Mutants of an antibody Fv against a bacterial RNA-binding protein

Target, a bacterial RNA-binding protein: MCQMNVVLKKNGGQEKIMENVTHLEVTGEGVLVSTFFEDPKLVKSAWVKSIDFLGGTVTLNKKAADNG

Starting Fv, with heavy and light chains each numbered sequentially: VH: QVQLVQSGAEVKKPGASVKVSCKASGYLVKYAVINWMRQAPGQGLEWMGWIKFPNGETTYADKFQGRVTFTLDTSISTAYMELSRLRSDDTAVYYCARSYPFNFGYPRYWGQGTLVTVSS VL: DVVMTQSPLSLPVTLGQPASISCRSSQSLLSIYGLNVLHWYLQKPGQSPQLLIYLASNRASGVPDRFSGSGSGTDFTLKISRVEAEDVGVYYCMQTLQEPYTFGQGTKLEIK

This is the structural model for those sequences.
Amino acid sequence: MCQMNVVLKKNGGQEKIMENVTHLEVTGEGVLVSTFFEDPKLVKSAWVKSIDFLGGTVTLNKKAADNG
Amino acid sequence: QVQLVQSGAEVKKPGASVKVSCKASGYLVKYAVINWMRQAPGQGLEWMGWIKFPNGETTYADKFQGRVTFTLDTSISTAYMELSRLRSDDTAVYYCARSYPFNFGYPRYWGQGTLVTVSS
Amino acid sequence: DVVMTQSPLSLPVTLGQPASISCRSSQSLLSIYGLNVLHWYLQKPGQSPQLLIYLASNRASGVPDRFSGSGSGTDFTLKISRVEAEDVGVYYCMQTLQEPYTFGQGTKLEIK
């Protein structure tokens, strides 16, 4: 079974968030990702831009700066 | 840093209730699972159940069903364990321990323990 | 309930020598994901338990590499390659594959 790599799109490139992700959950605060071996990470204010099933990559995007 | 800080030792009489608090701090506490265990003097560890932040979903081990209640106060990131109708064999150190869902639930960070003594 | 049985229950060891602790479960701990859901804890005297090994063979952060875990299914082993004074305490295996989560009886490691 393919395990997904999760990246965050940034100006000028991508930031690798987590490799071998087995669980991804969209929450009201952002995107929660975890593996079987690592504690979860929450990418605040992020949303799922795309999923490349063949390449095994989930690309996240962030909302514009939230200064409120 | 993930930390769990428990309330202080308690001395109770048979038939009373005890409520132990477990204040959690650290990254992603709003997704934490708090497990409760106990350890009678000189004995091994025994799992009592868990409660999940933030919505308070619970599971109780059958042995404690009907006598134990887990609750949360999410505003202060605190879980509570209340054990009722206490007996002398409920004397133990009670531990809370934090795990996350989706990682097979193994407790990773433990509180310091709370001694509950039940004596007549 | 899954019964966890440790052996030995008492383990006197000479400093610098290896130690080995066995844990057997009454049911397979192999998950549908191919991972064995068995963990090892050390409770040093007067302290809370601390995680040593999770998912049979993965060392927790900060745990010295002299500790290793192995096994699959129903038979698991914790090894200490060279026992140090700080390793004294009670070792527990624990399964979290199914509820109720259950612990072994504990193995008390002492320096003789």
């Amino acid at each position: 079974m393919c395990q997904m790599n999760v990246v965050l799109k940034k100006n000028g490139g991508q930031e690798k968030i987590m490799e071998n992700v087995t669980h991804l959950e969209v929450t009201g605060e952002g995107v929660l990702v975890s593996t079987f071996f690592e504690d979860p990470k929450l990418v605040k204010s992020a949303w799922v831009k795309s999923i490349d099933f063949l390449g095994g990559t989930v690309t996240l995007n962030k909302k514009a700066a939230d200064n409120g | 840093q993930v930390q769990l800080v428990q309330s202080g030792a308690e001395v109770k009489k048979p038939g009373a209730s005890v409520k132990v608090s477990c204040k959690a701090s650290g990254y992603l506490v709003k997704y934490a699972v708090i497990n409760w265990m106990r350890q009678a003097p000189g004995q091994g560890l025994e799992w009592m159940g868990w409660i999940k932040f933030p919505n308070g979903e619970t599971t109780y081990a059958d042995k404690f069903q009907g006598r134990v209640t887990f609750t949360l106060d999410t505003s202060i990131s605190t879980a509570y364990m209340e054990l009722s109708r206490l007996r002398s064999d409920d004397t133990a150190v009670y531990y809370c321990a934090r795990s996350y869902p989706f990682n097979f639930g193994y407790p990773r960070y433990w509180g310091q323990g709370t001694l509950v003594t039940v004596s007549s | 309930d899954v019964v966890m049985t440790q052996s030995p229950l008492s383990l006197p060891v000479t400093l610098g020598q290896p130690a080995s602790i066995s844990c057997r479960s009454s049911q397979s701990l192999l998950s549908i994901y191919g991972l064995n859901v068995l963990h090892w804890y050390l409770q040093k005297p007067g302290q809370s338990p601390q995680l040593l090994i999770y998912l049979a063979s993965n060392r927790a952060s900060g745990v010295p590499d002299r500790f290793s875990g192995s096994g699959s299914g129903t038979d698991f082993t914790l090894k200490i390659s060279r026992v140090e004074a700080e390793d004294v305490g009670v070792y527990y295996c624990m399964q979290t594959l199914q509820e109720p989560y259950t612990f072994g009886q504990g193995t008390k490691l002492e320096i003789k």

All structures and effects on binding described here are predicted by computation, and none has been measured in a laboratory.

1. The first mutant combines F to Y at heavy position 102 with Y to R at light position 54. It is predicted to boost binding and becomes the running best. In CDR-H3, heavy F102 rests only against target H23, whereas the tyrosine also reaches target L32, S34 and P40 and hydrogen-bonds to target E25. Light R54, a framework residue, keeps its predecessor's packing and backbone hydrogen bond with target F37. Nearby, heavy Y106 gains a bond to that backbone, and heavy N103 trades a bond to the target E38 backbone for contact with target F36. The broader reach of heavy Y102 is a plausible cause, but neither mutation is tested alone.

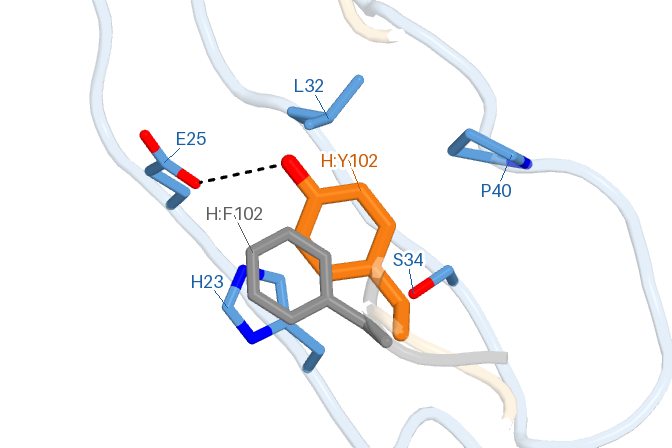
F to Y at heavy position 102, with the old side chain in gray, the new one in orange, and target H23, E25, L32, S34 and P40 in blue. Each close-up shows one of several predicted models, with close polar atoms joined by dashes; the text goes by what most predictions agree on, which may be fewer bonds.

2. R to N at light position 54 leaves predicted binding about the same, and the running best keeps its arginine. The shorter asparagine gives up the packing and backbone hydrogen bond with target F37 and only grazes target F36 and F37. Those arginine contacts therefore seem to contribute little.

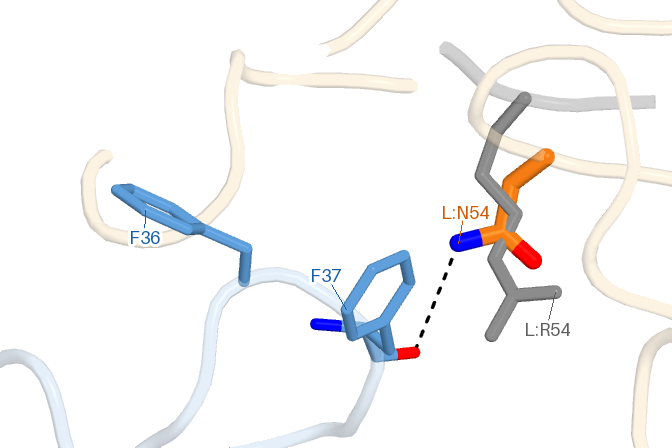
R to N at light position 54, beside target F36 and F37.

3. With Y to D at heavy position 102, the Fv is expected to be a weaker binder, and the tyrosine stays. No reliable bound arrangement emerges for this mutant, so its contacts are unknown. A small carboxylate probably cannot replace a ring lying across target H23, L32, S34 and P40, and it may be repelled by target E25.

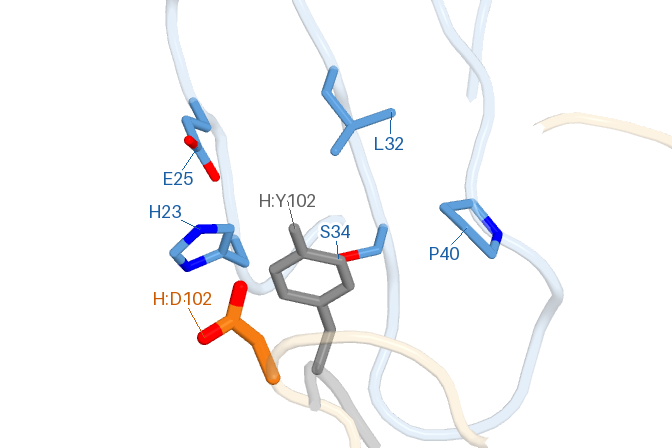
Y to D at heavy position 102, with target H23, E25, L32, S34 and P40.

4. E to T at light position 99 makes no appreciable difference in silico and is not carried forward. Neither side chain holds a lasting contact with the target from this CDR-L3 position, which may be why removing the negative charge matters so little.

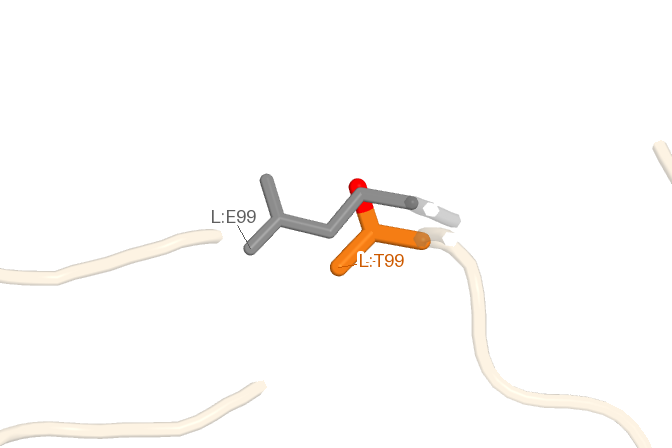
E to T at light position 99, with no target residue near enough to be drawn.

5. N to P at heavy position 103, together with Y to V at light position 33, is predicted to diminish binding sharply, and both are dropped. In the running best, both residues lie against target F36, and light Y33 also meets target M1. The mutant cannot be placed on the target with confidence. Proline may distort CDR-H3, and valine may be too short to replace the aromatic ring in CDR-L1, but their shares of the loss cannot be separated.

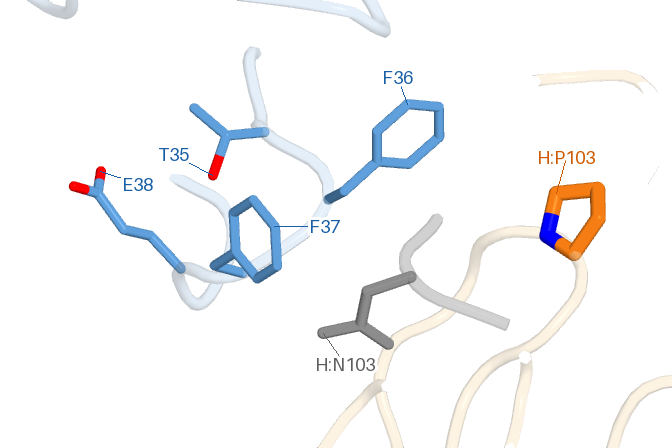
N to P at heavy position 103, with the mutant laid onto the earlier design's pose beside target T35, F36, F37 and E38.

6. The mutant with N to E at heavy position 103 underperforms in silico and is set aside. Asparagine sits against target F36, whereas glutamate merely brushes target S34 to F36 and E38 to P40. Heavy Y102 also loses contact with target S34 and P40, and hydrogen bonds from CDR-H3 to the target backbone rearrange. A negative charge close to target E38 and D39 plausibly unsettles the loop.

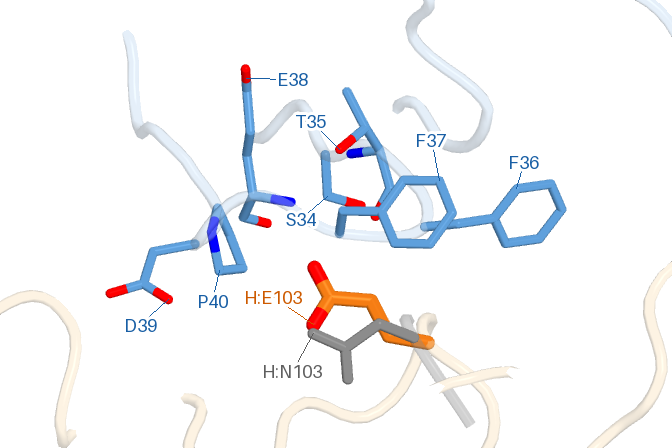
N to E at heavy position 103, alongside target residues S34 through P40.

7. P to R at heavy position 54 is predicted to strengthen binding, and this mutant becomes the running best. The CDR-H2 proline has no stable target contact, while the long, positively charged arginine forms a salt bridge with E25 on a target strand. Heavy Y102 gives up its hydrogen bond to that glutamate, and packing is lost between heavy K30 and target E29 and between heavy Y31 and target T27. The new charge pair appears to outweigh these losses.

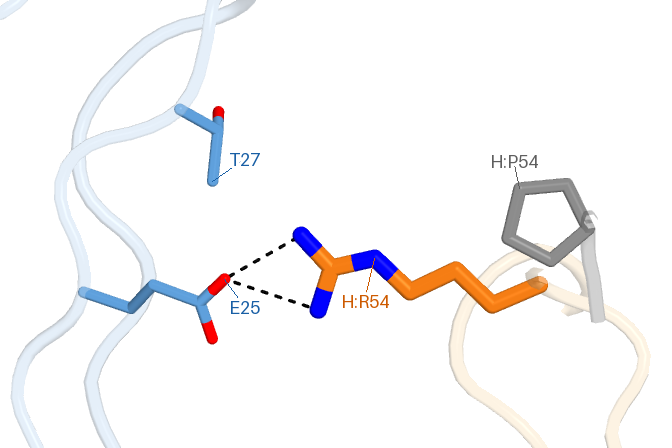
P to R at heavy position 54, near target E25 and T27.

8. Pairing Y to F at heavy position 31 with Y to M at light position 33 is predicted to weaken binding, so both tyrosines remain. In CDR-H1, heavy F31 keeps contact with target L32 and adds target T27, but lacks the tyrosine's hydrogen bond to target E29. Light M33 still meets target F36 and picks up target M1, while light L35 loses target F37. The missing heavy-chain hydroxyl, the missing light-chain ring or both could be responsible.

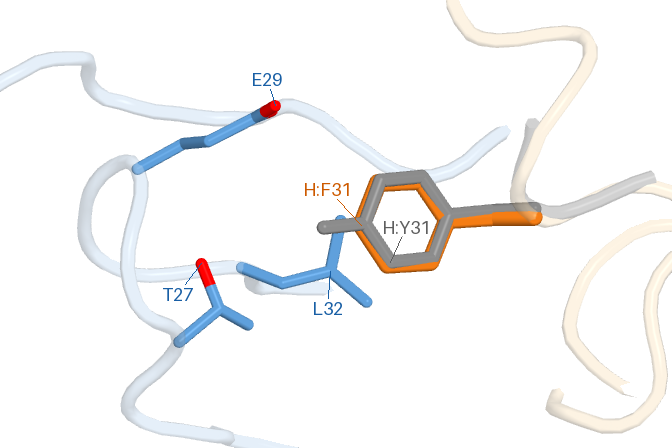
Y to F at heavy position 31, with target T27, E29 and L32.

9. F to I at heavy position 104 gives a mutant that is expected to be a weaker binder, and it is not kept. Both side chains touch target F36. With isoleucine, however, heavy Y102 loses target L32 and S34, and the hydrogen bonds from CDR-H3 to the target backbone shift. The flat ring may seat the whole loop better than a branched aliphatic side chain does.

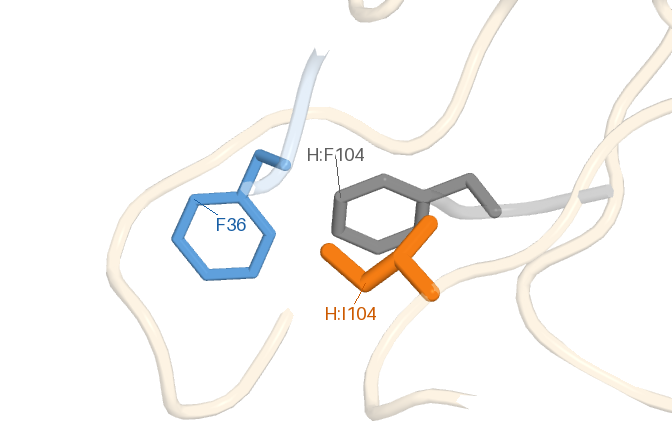
F to I at heavy position 104, next to target F36.

10. A mutant carrying Y to I at heavy position 27 and Y to D at heavy position 106 underperforms the running best in silico and is discarded. Heavy Y27 lies against target K41 and hydrogen-bonds to the target L42 backbone, while heavy Y106 bonds to the target F37 backbone. Neither replacement maintains a target contact. Gains by heavy K30, Y31 and N103 apparently fail to compensate, although the cost of each mutation is unresolved.

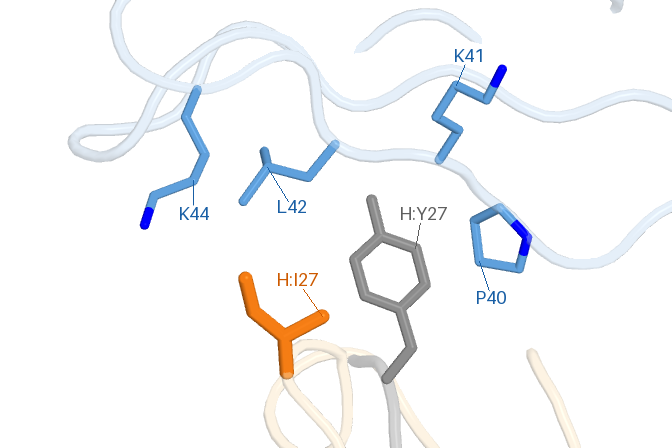
Y to I at heavy position 27, with target P40, K41, L42 and K44.

11. Y to G at heavy position 31 is predicted to weaken binding greatly, and the tyrosine is retained. Without a side chain, the position loses both its hydrogen bond to target E29 and its packing against target L32. Its neighbors suffer too: heavy Y27 loses its bond to target L42, and heavy L28 parts from target P40 and K41. New polar contacts from heavy R98 to target D39 and heavy N103 to target E38 do not rescue the mutant. The tyrosine seems to anchor CDR-H1, which flexible glycine may loosen further.

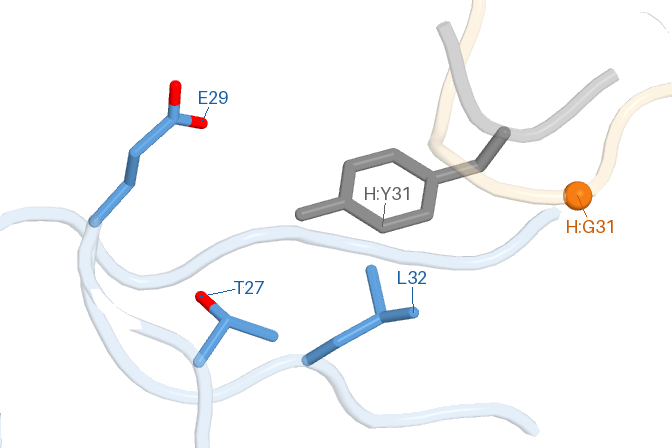
Y to G at heavy position 31, with target T27, E29 and L32.

12. R to K at heavy position 54 and R to L at light position 54 together leave predicted binding essentially unchanged, so both arginines stay. Heavy K54 preserves the salt bridge with target E25, suggesting that either positive side chain can serve. Light L54 rests against target F37 without the backbone hydrogen bond, in keeping with the tolerance seen in mutant 2.

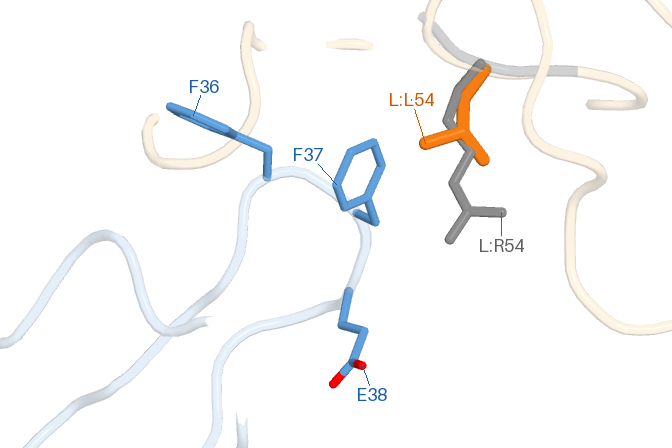
R to L at light position 54, beside target F36, F37 and E38.

13. With Y to R at heavy position 106, the Fv outperforms the running best in silico and takes its place. Tyrosine hydrogen-bonds to the backbone of target F37 alone, whereas arginine bonds to the backbones of both target F36 and F37. Its several hydrogen-bond donors probably suit this loop's carbonyl groups, and its charge may complement the acidic residues nearby. Elsewhere, heavy Y31 regains target T27 and light L35 loses target F37.

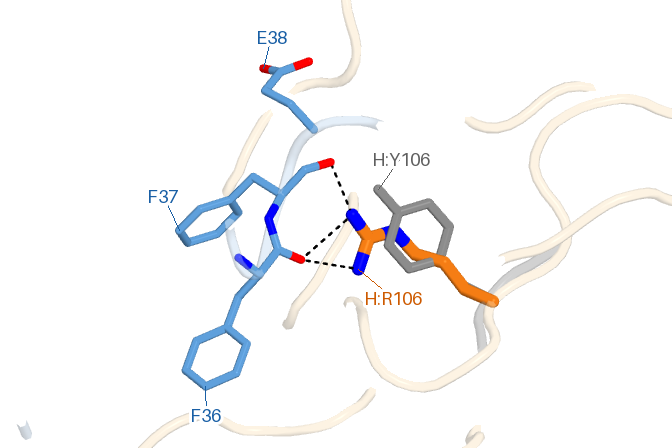
Y to R at heavy position 106, with target F36, F37 and E38.

14. N to L at heavy position 103 is predicted to diminish binding and is not adopted. Leucine touches target F36, F37 and E38, where asparagine meets only the first, so the contacts do not explain the result. Taken with mutant 6, it hints that a compact, neutral polar side chain fits best here.

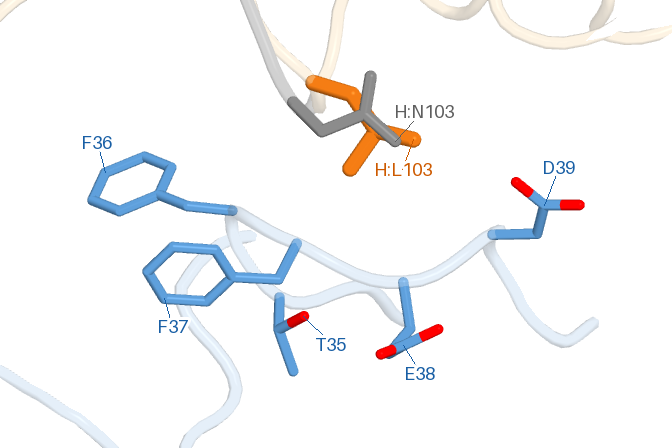
N to L at heavy position 103, alongside target residues T35 through D39.

15. After R to P at heavy position 108, the Fv is expected to be a weaker binder, and the running best is unchanged. Both residues make only marginal contact with target D39, so no lost contact accounts for the outcome. Proline may strain the base of CDR-H3, or the positive charge may help at a distance near the acidic target loop.

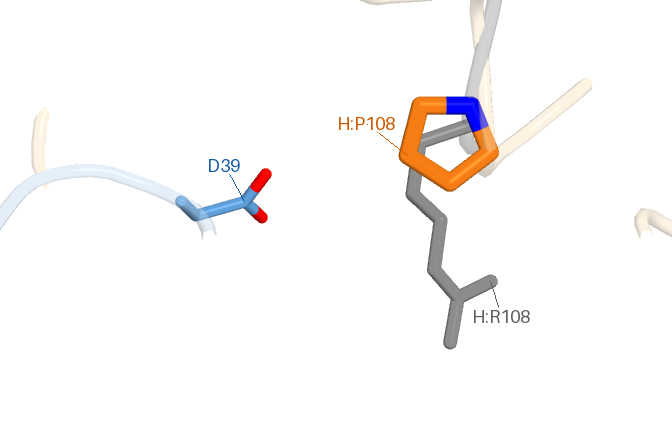
R to P at heavy position 108, near target D39.

16. Y to N at heavy position 31 underperforms in silico and is left behind. Tyrosine covers target T27 and L32 and hydrogen-bonds to target E29, while asparagine only skims target E25 and L32. Polarity alone seems insufficient without a ring to supply surface and reach.

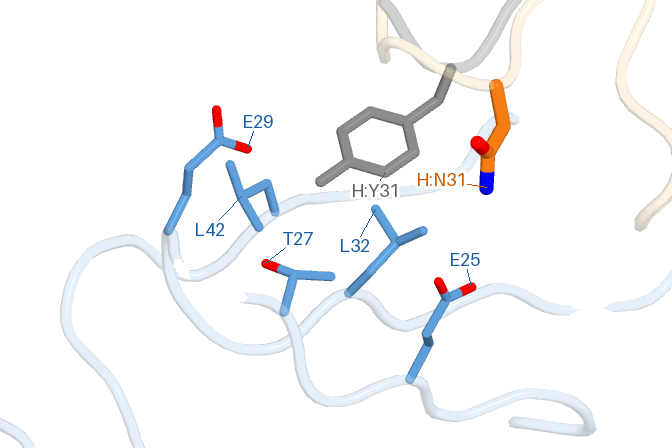
Y to N at heavy position 31, with target E25, T27, E29, L32 and L42.

17. R to Y at heavy position 54 is predicted to weaken binding, and the arginine is kept. The salt bridge with target E25 disappears, and tyrosine finds no persistent contact in its place. Alongside the proline and lysine results, this suggests that the position needs positive charge more than bulk.

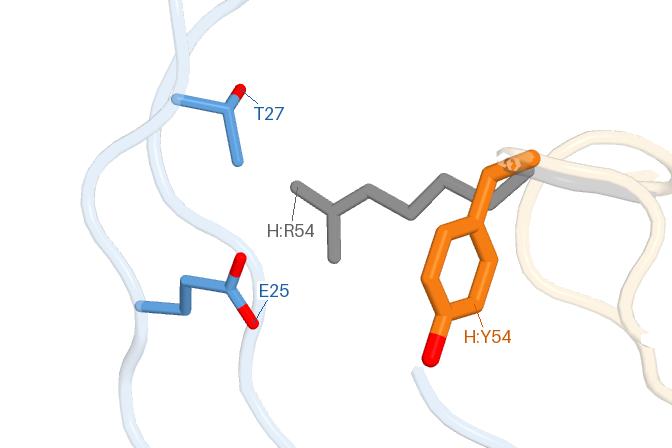
R to Y at heavy position 54, near target E25 and T27.

The best design overall is mutant 13, which is expected to be a far stronger binder than the starting Fv and has a confidently modelled interface. It carries P to R at heavy position 54, F to Y at heavy position 102, Y to R at heavy position 106 and Y to R at light position 54.

Its sequence: VH: QVQLVQSGAEVKKPGASVKVSCKASGYLVKYAVINWMRQAPGQGLEWMGWIKFRNGETTYADKFQGRVTFTLDTSISTAYMELSRLRSDDTAVYYCARSYPYNFGRPRYWGQGTLVTVSS VL: DVVMTQSPLSLPVTLGQPASISCRSSQSLLSIYGLNVLHWYLQKPGQSPQLLIRLASNRASGVPDRFSGSGSGTDFTLKISRVEAEDVGVYYCMQTLQEPYTFGQGTKLEIK

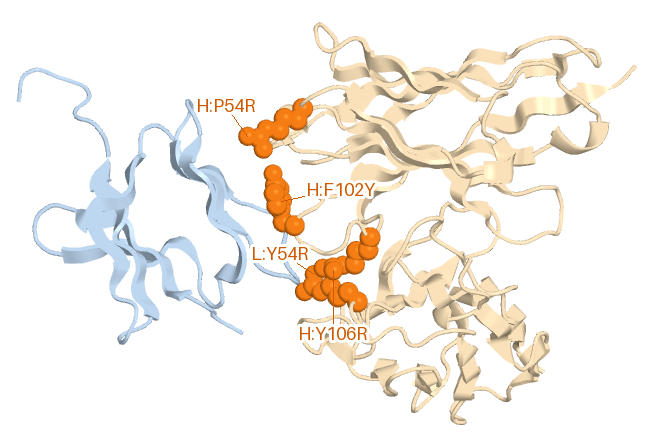
The whole final complex, with the target in pale blue, the Fv in pale orange and the side chains that differ from the start as orange spheres.

The predictions favor a binder that combines aromatic packing with well-placed positive charge. Along the target strands, they favor arginine or probably lysine at heavy position 54, opposite target E25, and tyrosines at heavy positions 31 and 102, which both meet target L32 and between them span target H23, T27, E29, S34 and P40. Heavy K30 pairs with target E29, and heavy Y27 and L28 cover target P40 to L42, although none of these three is tested alone.

At the target loop from F36 to D39, the predictions favor arginine at heavy position 106 for backbone hydrogen bonds, phenylalanine at heavy 104, asparagine at heavy 103 and arginine over proline at heavy 108. Heavy Y100 and Y109 meet target D39, while light Y33, L35, L55 and N58 gather around target F36 and F37. Light position 54 appears tolerant, though its arginine pairs with target E38 in the final model.

The same predictions argue against shrinking the interface aromatics, placing acidic residues or proline in CDR-H3, and removing the positive charge opposite target E25. Extra contacts alone do not ensure better predicted binding, as leucine at heavy position 103 shows.